# Mutating an antibody Fv against a KH domain

The target is a K Homology (KH) domain-containing protein from Euteleostomi.

Target sequence: MILTLLCFFSFVSAGLDASAQTTSHELTIPNDLIGCIIGRQGAKINEIRQMSGAQIKIANPVEGSTDRQVTITGSAASISLAQYLINVRLSSETGGMGSS

Starting antibody Fv: VH: EVQLQESGPSLVKPSQTLSLTCSVTGDSDDFDYWSWIRKFPGNKLEYMGYIYYSGKTYYHPSLKSRISITRDTSKNQYYLQLNSVTTEDTATYYCASNSGDVWGAGTTVTVSS VL: DIVLTQSPATLSVTPGDSVSLSCRASQSVSNRLHWYQQKSHESPRLLIKYTKVLASGIPSRFSGSGSGTDFTLSINSVETEDFGMYFCQQSKEAPRTFGGGTKLEIK

Heavy- and light-chain residues carry the prefixes H: and L:, and target residues carry none. Numbering runs sequentially along each chain. All structures and outcomes here come from computational prediction rather than experiment.

In the starting design, heavy-chain loops surround the target helix bearing N31 and D32, while H:D29, H:D30 and H:D32 form salt bridges with R40, K44 and R68, respectively. CDR-H2 rests on the loop containing P61. The light chain reaches G64, T66, D67, E93 and T94.

## Step 1: S to I at position L:91, A to G at position L:94

In CDR-L3, L:S91 grazes D32 and T66, and L:A94 rests against G64. With these mutations, the binder likely ranks below the starting design, which stays. No reliable pose emerges, so contacts cannot explain why. Branched isoleucine may crowd the site, or glycine may loosen the loop.

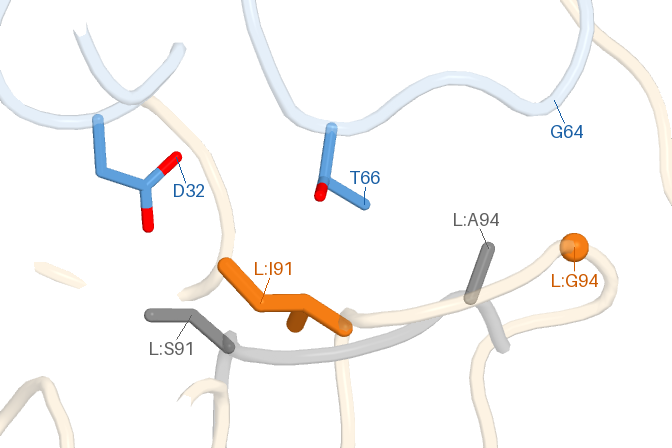
S to I at L:91 and A to G at L:94 near D32, G64 and T66, with old side chains gray, new ones orange and target residues blue. Only one of the repeated predictions is pictured each time, with dashes for its possible hydrogen bonds; the text follows the consensus of the predictions, so the two can differ.

## Step 2: S to T at position H:28, K to I at position H:56

H:S28 in CDR-H1 has no stable partner, and H:K56 in CDR-H2 lies against P61. The predicted interaction benefits, and both mutations carry forward. H:T28 brushes R40, while H:I56 packs against N60 and P61. A nonpolar side chain plausibly suits the proline ring better than lysine does, though either mutation could be responsible.

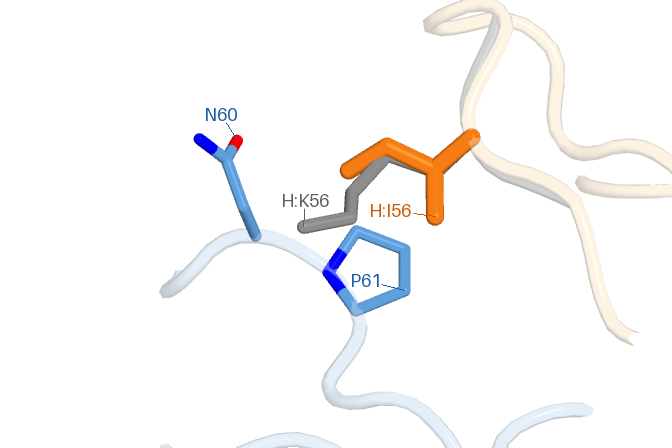
K to I at H:56, beside N60 and P61.

## Step 3: Y to F at position H:33

H:Y33 in CDR-H1 packs against N31 and D32 and hydrogen-bonds to D32. The substitution enhances predicted affinity and is kept. H:F33 retains the packing without the hydrogen bond, and L:R96 gains a salt bridge with D32. Removing the hydroxyl may free the carboxylate for a charged partner.

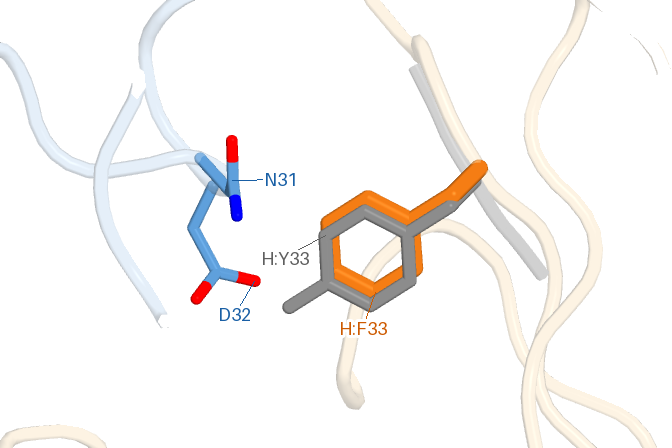
Y to F at H:33, beside N31 and D32.

## Step 4: Y to M at position H:52

H:Y52 in CDR-H2 hydrogen-bonds to N31 and packs against N31 and P61. With methionine in place, the target is predicted to be engaged less well than by the best design so far, so tyrosine stays. The packing survives, but the hydrogen bond goes, as do the contacts of L:S91 and L:R96 with T66. Nonpolar bulk alone seems a poor substitute for a rigid ring with a hydroxyl.

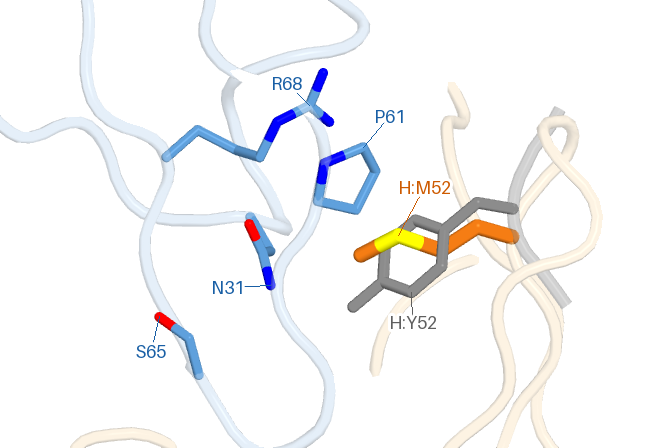
Y to M at H:52, among N31, P61, S65 and R68.

## Step 5: V to L at position L:53, R to E at position L:96

L:V53 in CDR-L2 touches T94, while L:R96 in CDR-L3 pairs with D32 and rests on T66. In the model, the mutations appear neutral for binding, and neither is kept. L:L53 shifts to M97. L:E96 still touches T66 but loses the salt bridge, and L:R32 loses its hydrogen bonds to T66. Either the new packing compensates, or these polar contacts matter less than they seem to.

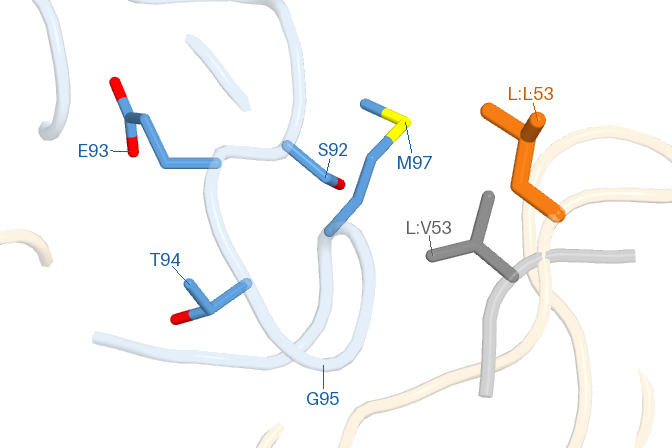
V to L at L:53, near E93, T94, G95 and M97.

## Step 6: S to M at position H:54, S to D at position L:30

H:S54 in CDR-H2 skims P61, and L:S30 in CDR-L1 skims the target's S100. The variant likely ranks alongside the best design so far, which stays. H:M54 packs against N60 and P61, L:D30 finds no lasting partner, and H:N98 stops packing against D32. Gains and losses may cancel.

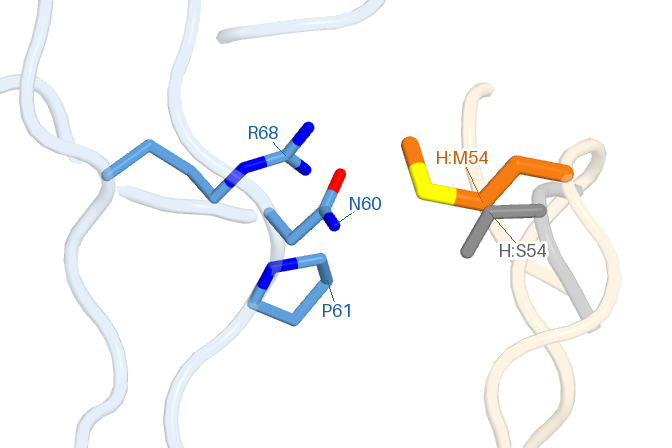
S to M at H:54, near N60, P61 and R68.

## Step 7: Y to S at position H:53, N to Q at position L:31, K to S at position L:52

These residues in CDR-H2, CDR-L1 and CDR-L2 only graze the target, at Q41, T94 and G95, respectively. The modelled interaction benefits, and all three mutations carry forward. None of the new side chains makes a stable contact, so the contacts leave the gain unexplained.

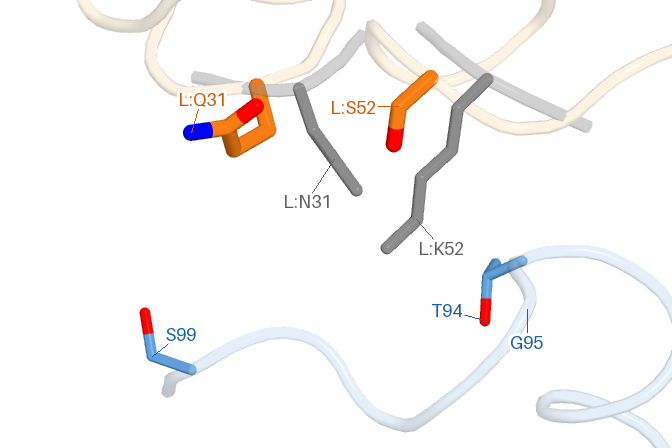
N to Q at L:31 and K to S at L:52, near the target's T94, G95 and S99.

## Step 8: F to Y at position H:31

H:F31 in CDR-H1 lightly touches G35. The substitution reduces predicted affinity and is dropped. H:Y31 has no lasting contact. Elsewhere, H:Y50 and L:R96 gain hydrogen bonds to N31, and L:Y50 to D32, but H:S99 loses its bonds to D32 and H:Y52 stops packing against N31. The added hydroxyl may disturb how the loops sit around this helix.

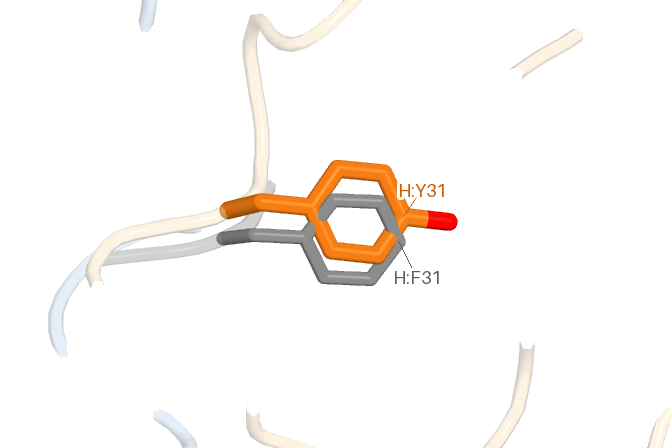
F to Y at H:31, with no target residue close enough to draw.

## Step 9: F to Y at position H:31, Y to S at position H:52, A to L at position L:94

H:F31 brushes G35, H:Y52 holds N31 and P61, and L:A94 rests on G64. With these mutations in place, predicted engagement is far worse, and none is kept. H:Y31 again lacks a partner, H:S52 merely skims P61, and L:L94 reaches G64 and T66. H:F33 and H:N98 lose hold of D32. Both heavy-chain positions suffered when changed alone, so they probably contribute, while the leucine's effect is unclear.

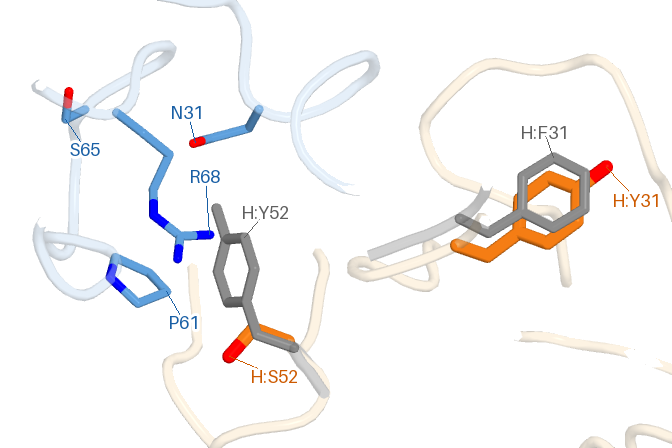
Y to S at H:52 and F to Y at H:31, with N31, P61, S65 and R68.

## Step 10: D to R at position H:32, S to G at position H:99

H:D32 in CDR-H1 touches I34 and pairs with R68, while H:S99 in CDR-H3 hydrogen-bonds to the target's D32 through backbone and side chain. In the predictions, the mutations appear to compromise binding, and both are dropped. H:R32 packs against I34, G35 and I38 but cannot pair with R68, and H:G99 keeps only the backbone bond. The bridge from H:D30 to K44 also goes. Added packing apparently fails to repay the lost polar contacts.

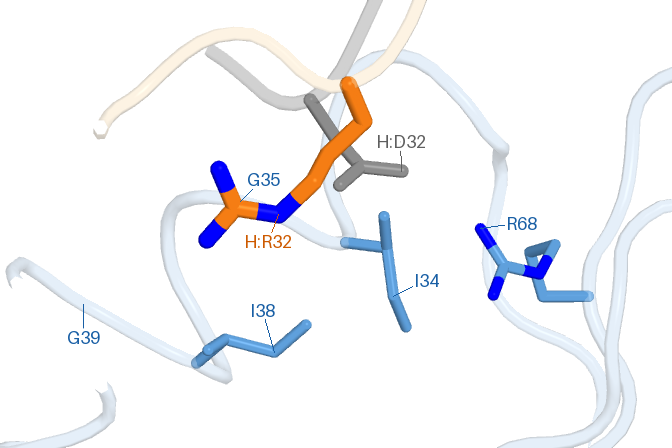
D to R at H:32, among I34, G35, I38 and R68.

## Step 11: D to Y at position H:30, Y to H at position H:58

H:D30 in CDR-H1 rests on C36 and pairs with K44, while H:Y58 in CDR-H2 grazes E63 and G64. The variant likely ranks below the best design so far and is set aside. H:Y30 touches G39 instead. H:H58 packs against E63 and G64 and hydrogen-bonds to the G64 backbone. The lost K44 bridge, together with a loosened hold on N31 and D32, may outweigh these gains.

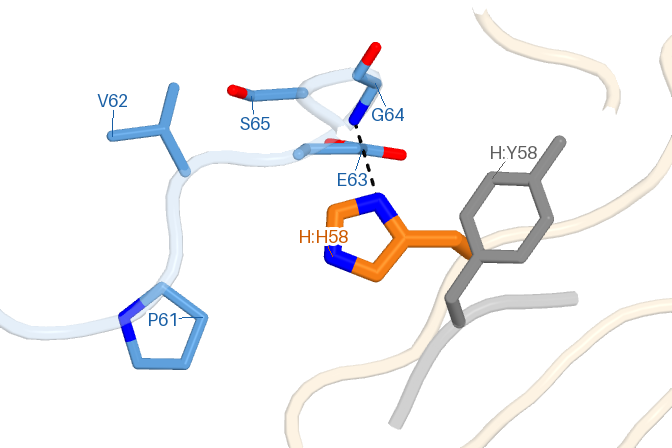
Y to H at H:58, beside the loop from P61 to S65.

## Step 12: S to D at position L:30

L:S30 now has no stable target contact. The predicted interaction is essentially unaffected, and serine stays. Aspartate finds no partner either, suggesting that this peripheral position tolerates a negative charge without profiting from it.

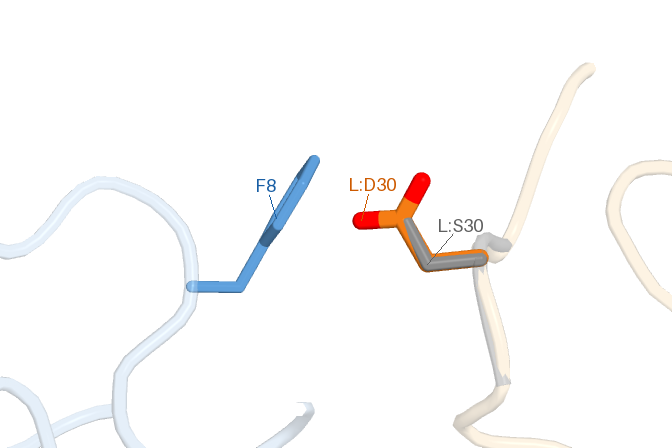
S to D at L:30 near F8, with the old binder laid onto the new pose.

## Step 13: D to E at position H:29, Y to S at position H:52, R to K at position L:96

H:D29 in CDR-H1 pairs with R40, H:Y52 holds N31 and P61, and L:R96 contacts D32 and T66. The substitutions sharply reduce predicted affinity and are dropped. H:E29 touches R40 without a salt bridge, so matching charge does not guarantee matching geometry. L:K96 keeps the D32 bridge but leaves T66, and H:S52 only skims P61. That serine, shared with step 9, is a likely contributor but is never tested alone.

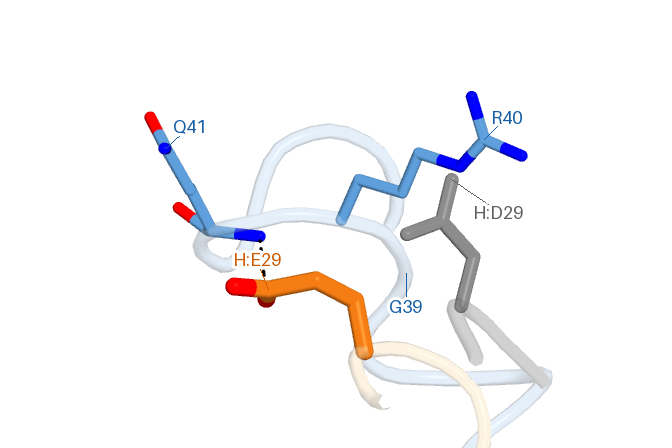
D to E at H:29, near G39, R40 and Q41.

## Step 14: Y to N at position H:50, S to M at position H:54

In CDR-H2, H:Y50 has no stable target contact and H:S54 brushes P61. With these mutations in place, the target is predicted to be engaged better, and both carry forward. H:M54 packs against P61, while H:N50 has no lasting partner. Nonpolar cover for the proline is an appealing explanation, but the same methionine brought no net gain in step 6, so H:N50 or the changed background may matter.

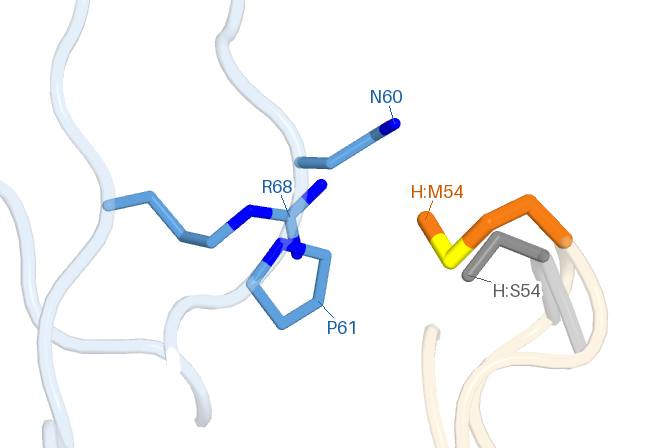
S to M at H:54, with N60, P61 and R68.

## Step 15: D to L at position H:30, R to Y at position L:96

H:D30 touches C36 and pairs with K44, though it also lies near the like-charged E93. L:R96 contacts D32 and T66. In the model, the mutations appear to compromise binding severely, and neither is kept. There is no trustworthy pose to inspect. Neither replacement can form a salt bridge, which may leave the interface poorly anchored.

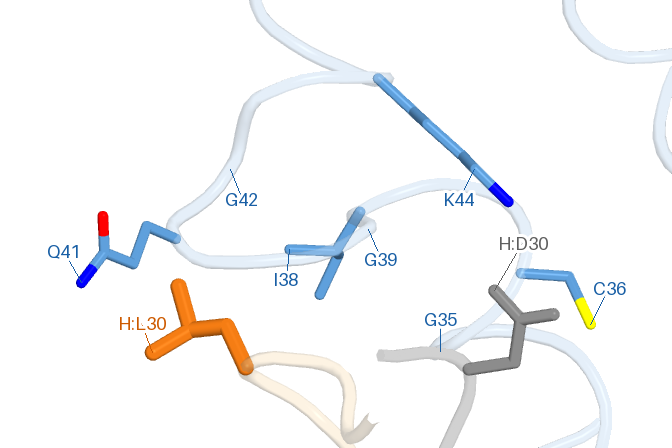
D to L at H:30 near C36, G39 and K44, with the variant laid onto the earlier design's pose.

## Step 16: Y to R at position H:52, S to T at position L:91

H:Y52 holds N31 and P61, and the L:S91 backbone hydrogen-bonds to T66. The variant likely ranks far below the best design so far and is discarded. Its pose is too uncertain to give contacts. Arginine removes the ring and could bring positive charge near R68, while threonine, like isoleucine in step 1, adds a branch that may fit poorly.

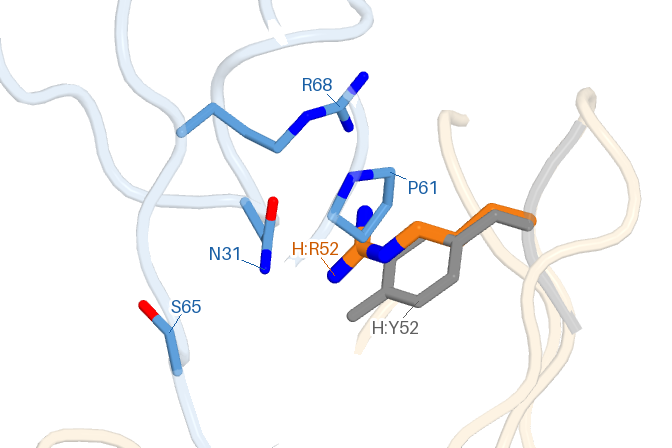
Y to R at H:52 near N31, P61 and R68, with the variant laid onto the earlier design's pose.

## Step 17: D to K at position H:30, Y to H at position H:58, R to F at position L:96

H:D30 contacts C36 and K44, H:Y58 grazes E63, and L:R96 contacts D32 and T66. The predicted interaction suffers greatly, and the mutations are dropped. H:K30 keeps C36 and pairs with E93 instead of K44, H:H58 packs against E63, and L:F96 retains only T66. The backbone bonds from H:S99 to D32 and L:S91 to T66 vanish. The E93 bridge seems insufficient to offset these combined losses.

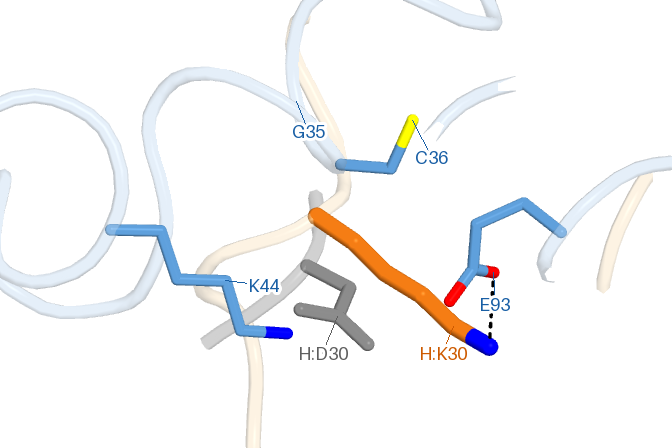
D to K at H:30, among G35, C36, K44 and E93.

## The final design

The best design overall combines the mutations of steps 2, 3, 7 and 14. It is predicted to bind far better than the start, with a confidently modelled interface.

Final sequence: VH: EVQLQESGPSLVKPSQTLSLTCSVTGDTDDFDFWSWIRKFPGNKLEYMGNIYSMGITYYHPSLKSRISITRDTSKNQYYLQLNSVTTEDTATYYCASNSGDVWGAGTTVTVSS VL: DIVLTQSPATLSVTPGDSVSLSCRASQSVSQRLHWYQQKSHESPRLLIKYTSVLASGIPSRFSGSGSGTDFTLSINSVETEDFGMYFCQQSKEAPRTFGGGTKLEIK

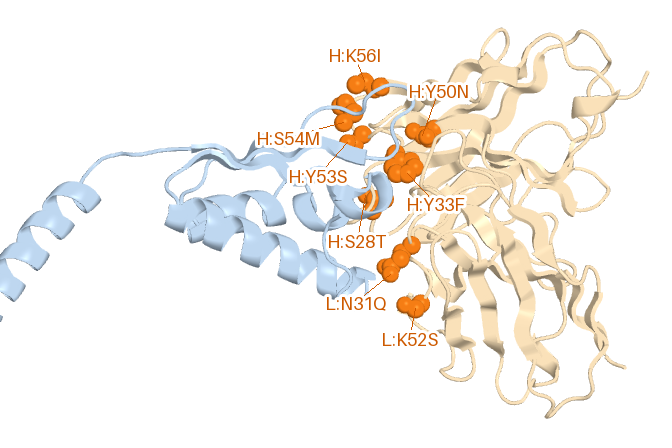
The final complex, with the target pale blue, the binder pale orange and side chains that differ from the start as orange spheres.

## What this target wants

The predictions favor a close hold on N31 and D32, with phenylalanine at H:33, tyrosine at H:52, and hydrogen bonds from H:N98 and H:S99. L:R96 adds a salt bridge, although step 5 suggests it is not indispensable.

They also favor aspartates at H:29, H:30 and H:32, facing R40, K44 and R68, and nonpolar side chains at H:54 and H:56, beside N60 and P61. These preferences are less certain because they come from combined mutations. In the light chain, L:R32, L:S91 and L:K92 supply polar contacts around T66 and D67, and L:K49 pairs with E93.

The predictions argue against replacing H:Y52, adding a hydroxyl to H:F31 or H:F33 and, more tentatively, removing the CDR-H1 negative charges or placing a branched side chain at L:91.